User: This site on a DUF2262 domain-containing protein mixes acidic side chains with aromatic ones, so a binder has to deal with both negative charge and greasy surface. How does a 63-residue helical minibinder approach it?

Target: MARFNFTQDPEEPDLWAAENVPAGDGRPPIHVMIQTDGEEPDSGASKVVKGIIDNLDDHILAAAEFLLDNYSYEHCKKLGIEDDQLLQEETAEAMAEKAVLRALWLFDEDGDGYELWFTLPWDPVHTYDVEFEDGAPVSCSVND

Starting binder: RNRIRYKLNYFLRRYRRTGGRGMSEYTLENIRSLVHRADDEILDYFKKRDRELYEIALELREQ

Here is the predicted structure of the unmutated complex.
């Protein structure tokens, strides 16, 4: 079971973070942020985070549907990206294989809203932030 | 739920640290979108709690 050592952000008292949280299955560790009302996250918030991590395959596959909306093979080719770095098929499964989860931001301790932040191999300078509501993805934004 | 406020607080603080340097146009446009979606309660929160972030938000709202 993952145990989380959250530390309060020194400039934002309502924001707590854990570094290097194990994401399982040989995935790189992730950054986890939790929005609170200024109090330390309780065991309920930790259970929500654990639940998301325990079901990451389903979350990543669902998020991949939205990552695809930001994927253009033609645009990548115009940028000079080699085919072996790109999707071989424009499917959620292929995107889920390429996307790398970097962070989870829990917007409330009950888990009603959160974001998963990804990087993509052909666009290493941006994060693709997929927002979830009630366990389902609803949007994707590109940042940095 | 105050997702807009939380995201604004996160990104405006980042803007403040750098003056916007090193932020992509994608991120700047996302901040502008968040400011336009913010209701008066959210903007008042910043006005009362962190006037500098409030002023940055108003500046970015003007595009």
């Amino acid at each position: 079971m993952a145990r989380f050592n959250f530390t309060q952000d020194p400039e934002e008292p309502d924001l707590w973070a854990a570094e290097n949280v194990p994401a399982g299955d040989g995935r790189p560790p992730i950054h986890v942020m939790i929005q609170t009302d200024g109090e330390e996250p309780d065991s309920g918030a930790s259970k929500v985070v654990k639940g998301i991590i325990d079901n990451l395959d389903d979350h990543i596959l669902a998020a991949a549907e939205f990552l695809l909306d930001n994927y253009s093979y033609e645009h990548c080719k115009k940028l000079g990206i080699e085919d072996d770095q790109l999707l071989q098929e424009e499917t959620a499964e292929a995107m889920a294989e390429k996307a790398v989860l970097r962070a989870l931001w829990l917007f409330d301790e009950d888990g009603d809203g959160y974001e998963l932040w990804f990087t993509l191999p052909w666009d290493p300078v941006h994060t693709y932030d997929v927002e979830f509501e009630d366990g389902a993805p609803v949007s994707c934004s590109v940042n940095d | 739920r105050n997702r807009i406020r939380y995201k604004l607080n996160y990104f405006l603080r980042r803007y403040r640290r750098t003056g916007g340097r090193g932020m992509s146009e994608y991120t700047l446009e996302n901040i502008r979108s968040l400011v336009h979606r913010a209701d008066d309660e959210i903007l008042d929160y910043f006005k009362k709690r962190d006037r500098e972030l409030y002023e940055i938000a108003l500046e970015l709202r003007e595009q």

Reply: Its first helix lays tyrosines against the target's W105, F107 and W117, with arginines and a lysine reaching for nearby carboxylates. Its second helix meets the target's C-terminal residues, V142 to D144. All structures and binding effects here are computed estimates that only experiments could confirm. Each mutant is compared with the baseline, the best design so far.

User: Would R1K/R51P tighten or loosen the grip on the target?

Reply: Neither, by prediction. Binder R1 only grazes target D108, and K1 holds no lasting contact, nor does position 51 before or after. Binder R17 loses its salt bridge to target E11 at no apparent cost. The baseline stands.

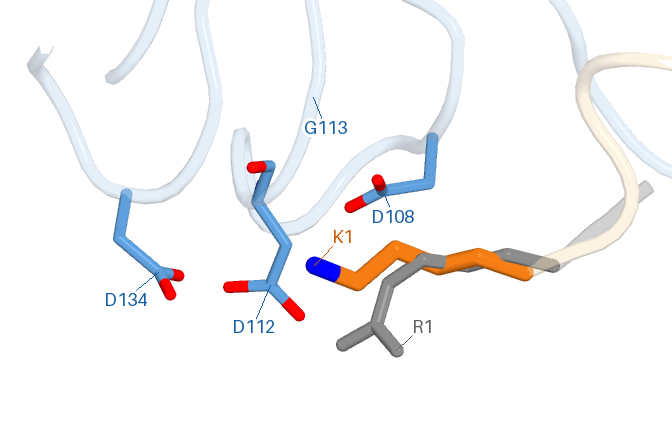
R1K near target D108 and D112, with the old side chain gray, the new one orange and target residues blue. Only one of the repeated predictions is pictured each time, with dashes for its possible hydrogen bonds; the text goes by what most predictions agree on, which may be fewer bonds.

User: Does R1K/R17A make it a weaker binder?

Reply: Not weaker, just equivalent in the model, so the baseline stays. Binder K1 brushes target F107, and alanine removes the salt bridge from position 17 to target E11, which suggests that bridge is dispensable.

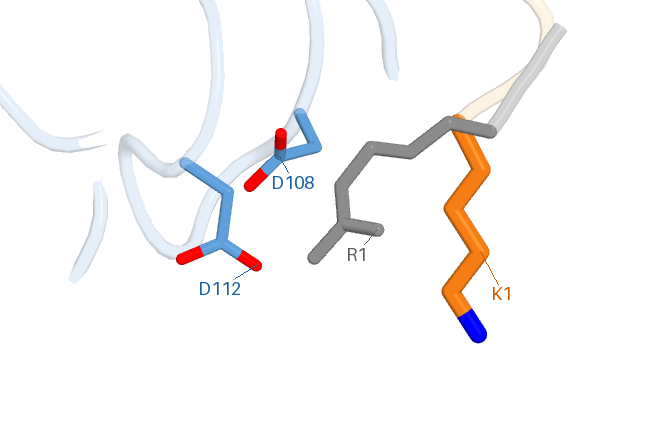
R1K beside target D108 and D112.

User: Should N9L/R17L go into the affinity-maturation round?

Reply: No; it is predicted to undermine binding, and the mutant has no reliable placement. Leucine can make neither binder N9's hydrogen bond to target E12 nor R17's bridge to target E11. Since R17 seems expendable, the likelier problem is a hydrocarbon facing the E12 carboxylate.

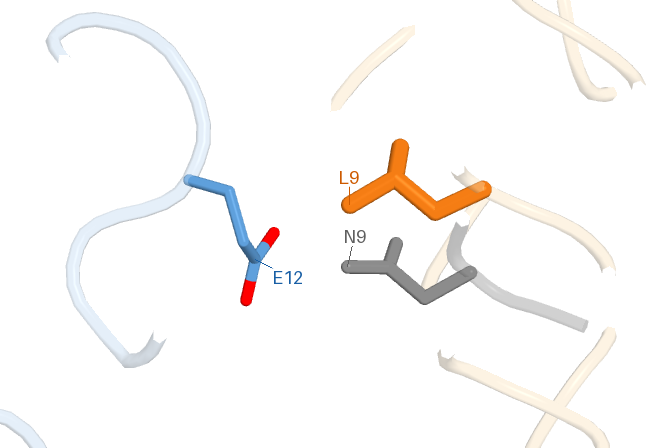
N9L beside target E12.

User: Would R1Q/Y26L help or hurt the interaction?

Reply: Neither, really, as modelled, and it is not kept. Binder Q1 makes no lasting contact. Y26 rests against target H126 and V142, while L26 keeps only V142, so a ring does not appear essential here.

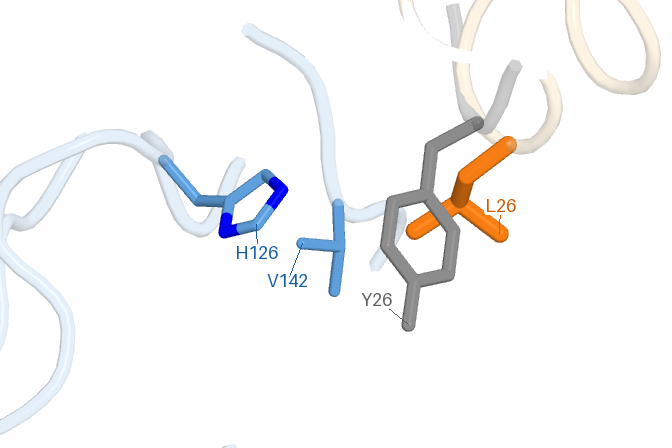
Y26L with target H126 and V142.

User: Is the R3I/K7R mutant going to bind worse?

Reply: Yes, worse in prediction, with its position on the target uncertain. Binder R3 and K7 both lie against target F107, R3 pairing with target E131 and E133, and K7 with E115 and E131. Isoleucine gives up the charge, while arginine keeps it in a bulkier form. Either could be responsible.

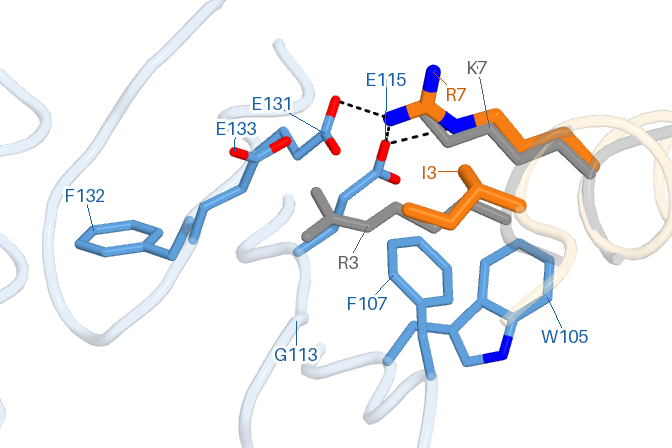
R3I/K7R among target F107, E115, E131 and E133.

User: In which direction does Y6F/N30D push binding?

Reply: Sharply downward, the model says, leaving no dependable pose. Binder Y6, which sits on target Q35 and F107, loses its hydroxyl. Binder N30 hydrogen-bonds to target N143 and the V142 backbone; aspartate lacks its amide donor and brings negative charge to an acidic surface. The two effects cannot be separated.

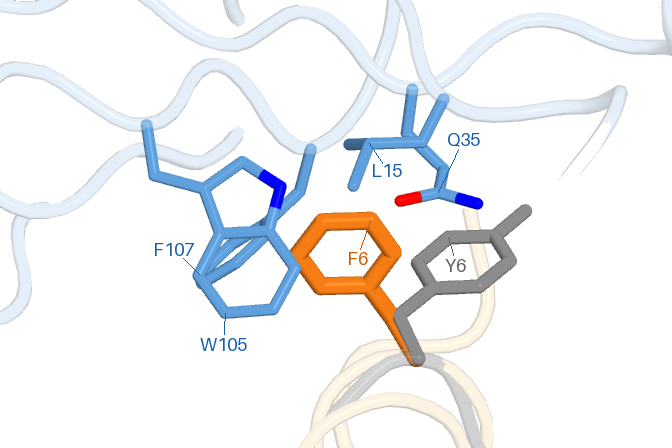
Y6F, laid onto the baseline pose, with target Q35, W105 and F107.

User: Would R13Q/Y26W tighten or loosen the grip?

Reply: Loosen it greatly, by prediction, and no convincing complex emerges. Glutamine cannot keep binder R13's salt bridge to target E11, and tryptophan may be too large for Y26's place against target H126 and V142. Both are plausible causes.

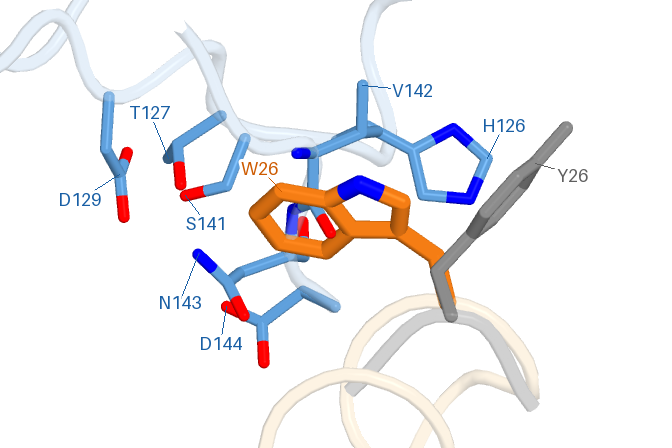
Y26W, laid onto the baseline pose, near target H126 and V142.

User: Does R1K/Y6W weaken the binder?

Reply: Yes, it is predicted to be weaker, with no settled pose. R1K has appeared in harmless mutants, which points to Y6W. The larger indole may not fit where tyrosine meets target Q35 and F107.

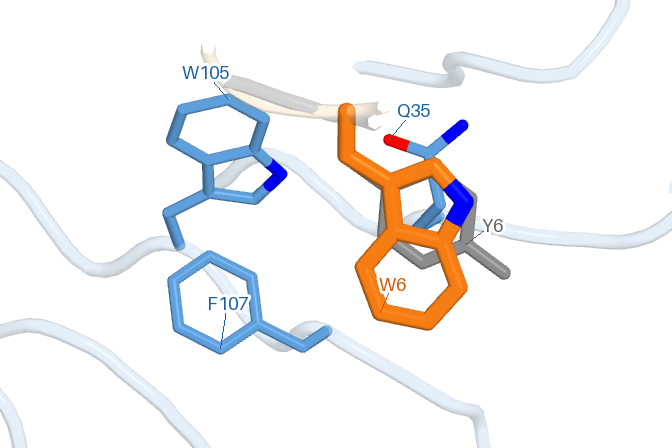
Y6W with target Q35, W105 and F107.

User: Does R3K/R17S belong in affinity maturation?

Reply: Optional; computed binding seems unaffected, so the baseline stays. Binder K3 still lies on target F107 and bridges E131 and E133, suggesting that either long cation serves. S17 drops the bridge to target E11, and binder R13 stops packing against that residue.

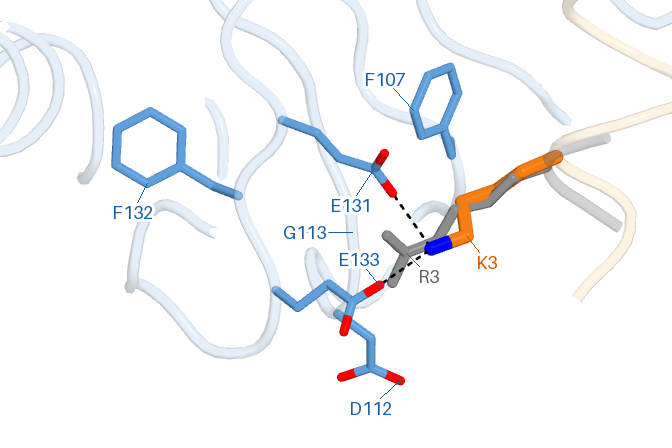
R3K with target F107, E131 and E133.

User: Would R1Q/N9Q help or hurt?

Reply: Help, according to the prediction, and this becomes the baseline. Binder Q9 packs against target E12, where N9 made a hydrogen bond. Binder R5 gains a salt bridge to target D14 and K7 reaches target W105, while R17's bridge goes. Q1 has no lasting contact and was in a neutral mutant earlier, so the longer, still polar Q9 is the likelier contributor.

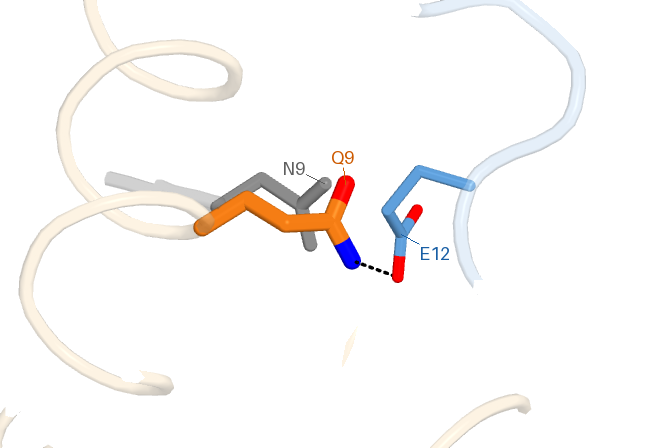
N9Q beside target E12.

User: Is F11L/V35A going to bind the target worse?

Reply: No, it is expected to bind better, and both edits carry forward. Binder F11 packs on target N143, whereas L11 only skims it. Binder position 35, in the second helix, makes no steady contact either way, and K7 loses its contact with target W105. These contacts do not explain the gain.

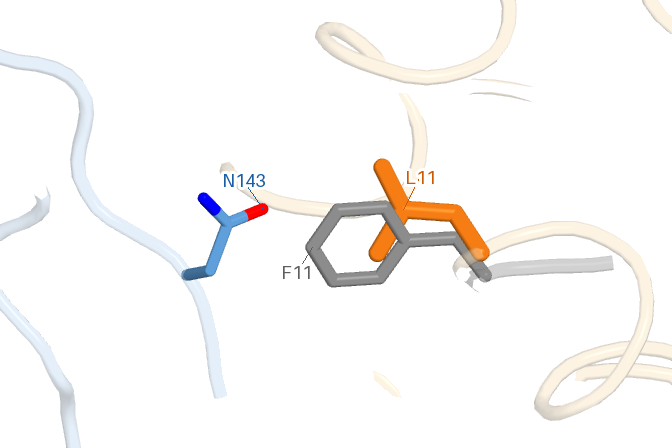
F11L beside target N143.

User: Which way does K7R/Q9M push binding?

Reply: Far downward in the model. Binder R7 keeps target F107 and E115 but loses the bridge to E131, and M9 hardly reaches target E12. Bridges from binder R5, R13 and R16 to target D14, E12 and E11, respectively, disappear, though binder R49 gains one to E12. Both K7R and a hydrophobic residue 9 featured in earlier losses, so both remain suspect.

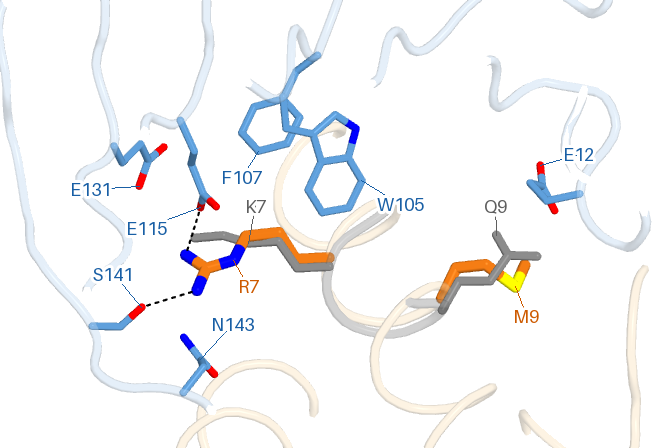
K7R/Q9M with target E12, F107, E115 and E131.

User: Would R14A/M23E tighten or loosen the grip?

Reply: Loosen it severely, as computed, with no trustworthy pose. Binder R14 packs on target D144 and hydrogen-bonds to its backbone, which alanine's side chain cannot do. M23, in a binder loop, grazes that same aspartate, so glutamate could repel it. Both edits plausibly disturb this end of the interface.

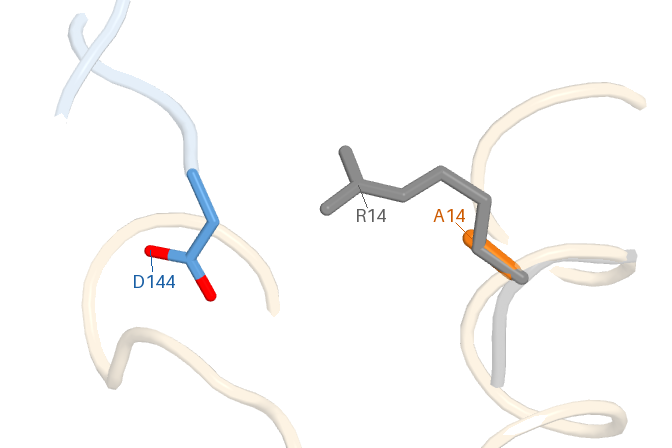
R14A, laid onto the baseline pose, beside target D144.

User: Does L11M/S24H make a weaker binder?

Reply: Yes, weaker by prediction, despite added packing of binder M11 on target N143 and H24 on target H126. Histidine keeps the backbone hydrogen bond to target D144 but loses the one from serine's side chain. That polar contact may be worth more than the packing, although neither edit is isolated.

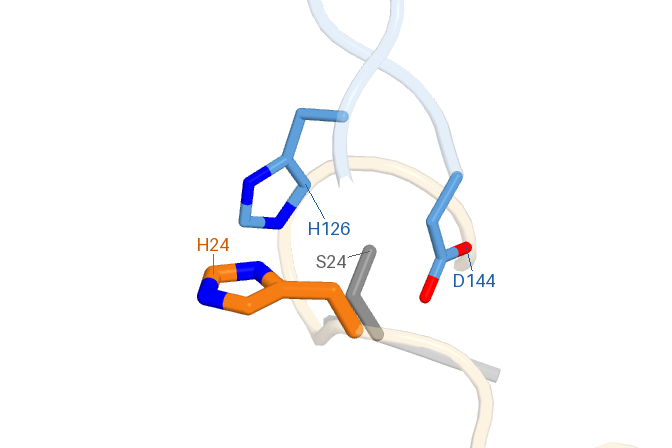
S24H with target H126 and D144.

User: Should Y6W/L11I go into the maturation round?

Reply: No; predicted binding falls steeply. Binder W6 keeps target Q35 but loses tyrosine's packing on W105 and F107, while I11, like leucine, just grazes target N143. Binder R5, Q9 and R13 also lose contacts with target D14, E12 and D9, respectively. Tryptophan again looks a poor fit, though isoleucine, less favorable in helices, may contribute.

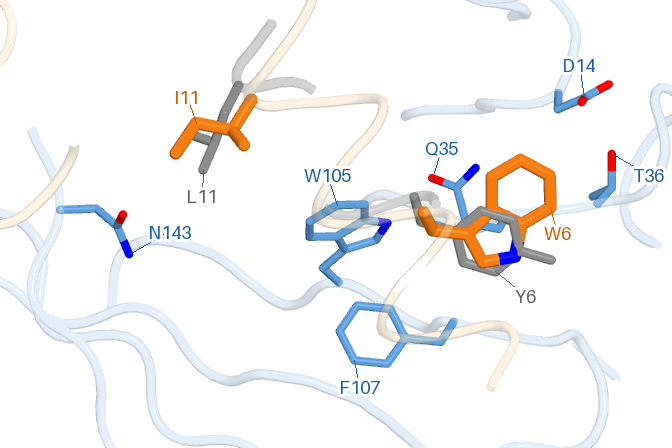
Y6W/L11I with target Q35, W105, F107 and N143.

User: Would R14K/R17A help or hurt the interaction?

Reply: Help, in the model, making this the new baseline. Binder K14 keeps the hydrogen bond to the backbone of target D144, without arginine's packing. R17 has no steady contact left to lose, and binder R5 gains a bridge to target E12. Lysine seems sufficient at 14, and alanine may steady the helix, but the credit cannot be divided.

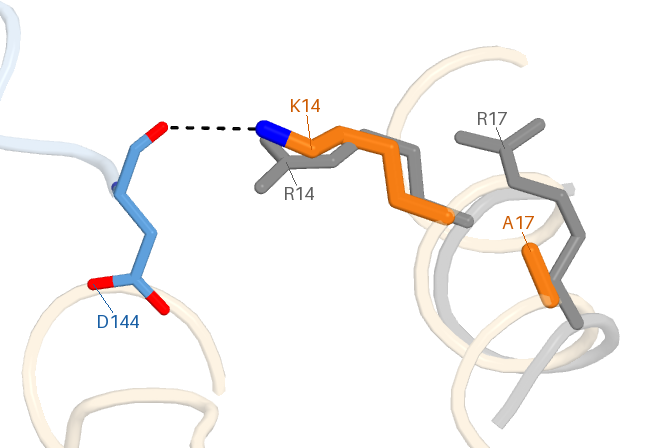
R14K/R17A near target D144.

User: Is Y10W/N30Q going to bind worse?

Reply: Yes, much worse by prediction, with no reliable binding mode. Binder Y10 nestles against target M33, W105 and W117, where tryptophan may be crowded. Glutamine keeps N30's amide but extends it, perhaps overshooting target N143 and the V142 backbone. Either change could account for the loss.

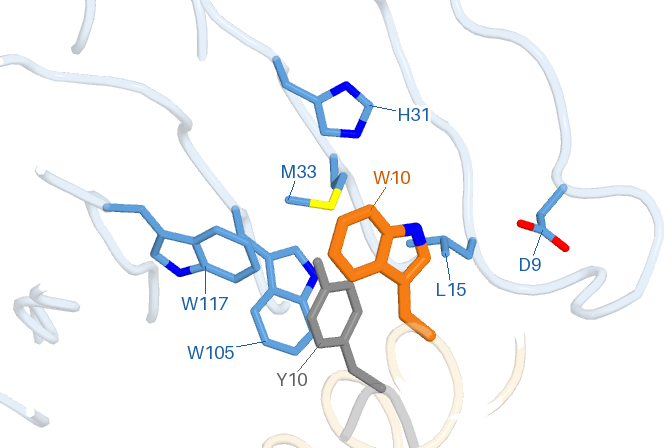
Y10W with target M33, W105 and W117.

User: In which direction does T18A/L60F push binding?

Reply: Upward, as modelled, so both edits are kept. Neither position has a steady target contact before or after, though binder K14 now packs on target D144. The effect may be indirect, through alanine's helix preference or phenylalanine packing within the binder; the contacts do not settle it.

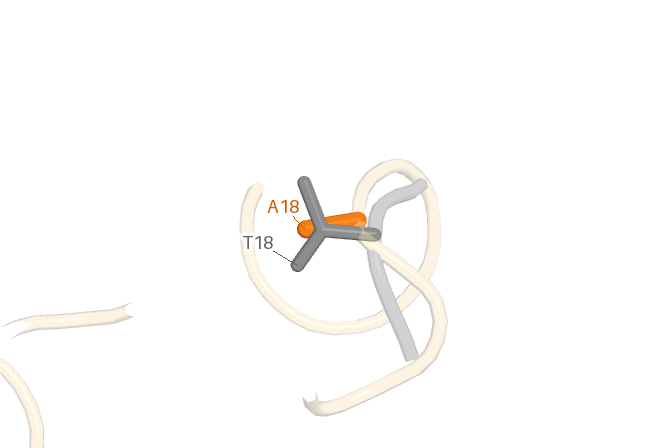
T18A, with no target residue close enough to be drawn.

User: Which design comes out best overall?

Reply: This last baseline, carrying R1Q/N9Q/F11L/R14K/R17A/T18A/V35A/L60F. It is predicted to bind far better than the start, with a confidently modelled interface.

Final binder: QNRIRYKLQYLLRKYRAAGGRGMSEYTLENIRSLAHRADDEILDYFKKRDRELYEIALEFREQ

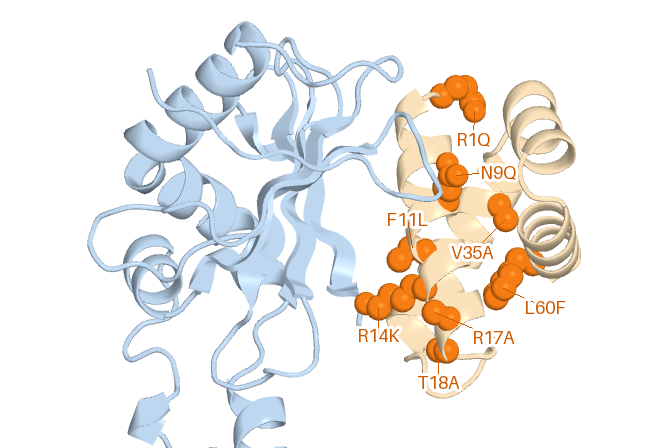
The final complex, with the target pale blue, the binder pale orange and side chains that differ from the start as orange spheres.

User: So what does this target want from a binder?

Reply: The predictions favor an aromatic center ringed by positive charge. Binder Y6 covers target Q35, W105 and F107, and Y10 covers target M33, W105 and W117. Arginine or lysine at binder position 3, with lysine at 7, serves the target's E115, E131 and E133. Binder R5, R13 and R16 pair with the acidic stretch from target D9 to D14, where a polar Q9 also fits.

At the target's C-terminus, they favor hydrogen bonds from binder K14, S24, T27 and N30, with tyrosine or leucine at 26 against target V142. Leucine is the preferred residue at binder position 11, while 1 and 17 are forgiving.

With the caution that edits come in pairs, the predictions argue against tryptophan at binder positions 6, 10 and 26, arginine at 7, hydrophobic residues at 9, removing the charge at 3, 13 or 14, replacing S24 or N30, and adding acids near target D144.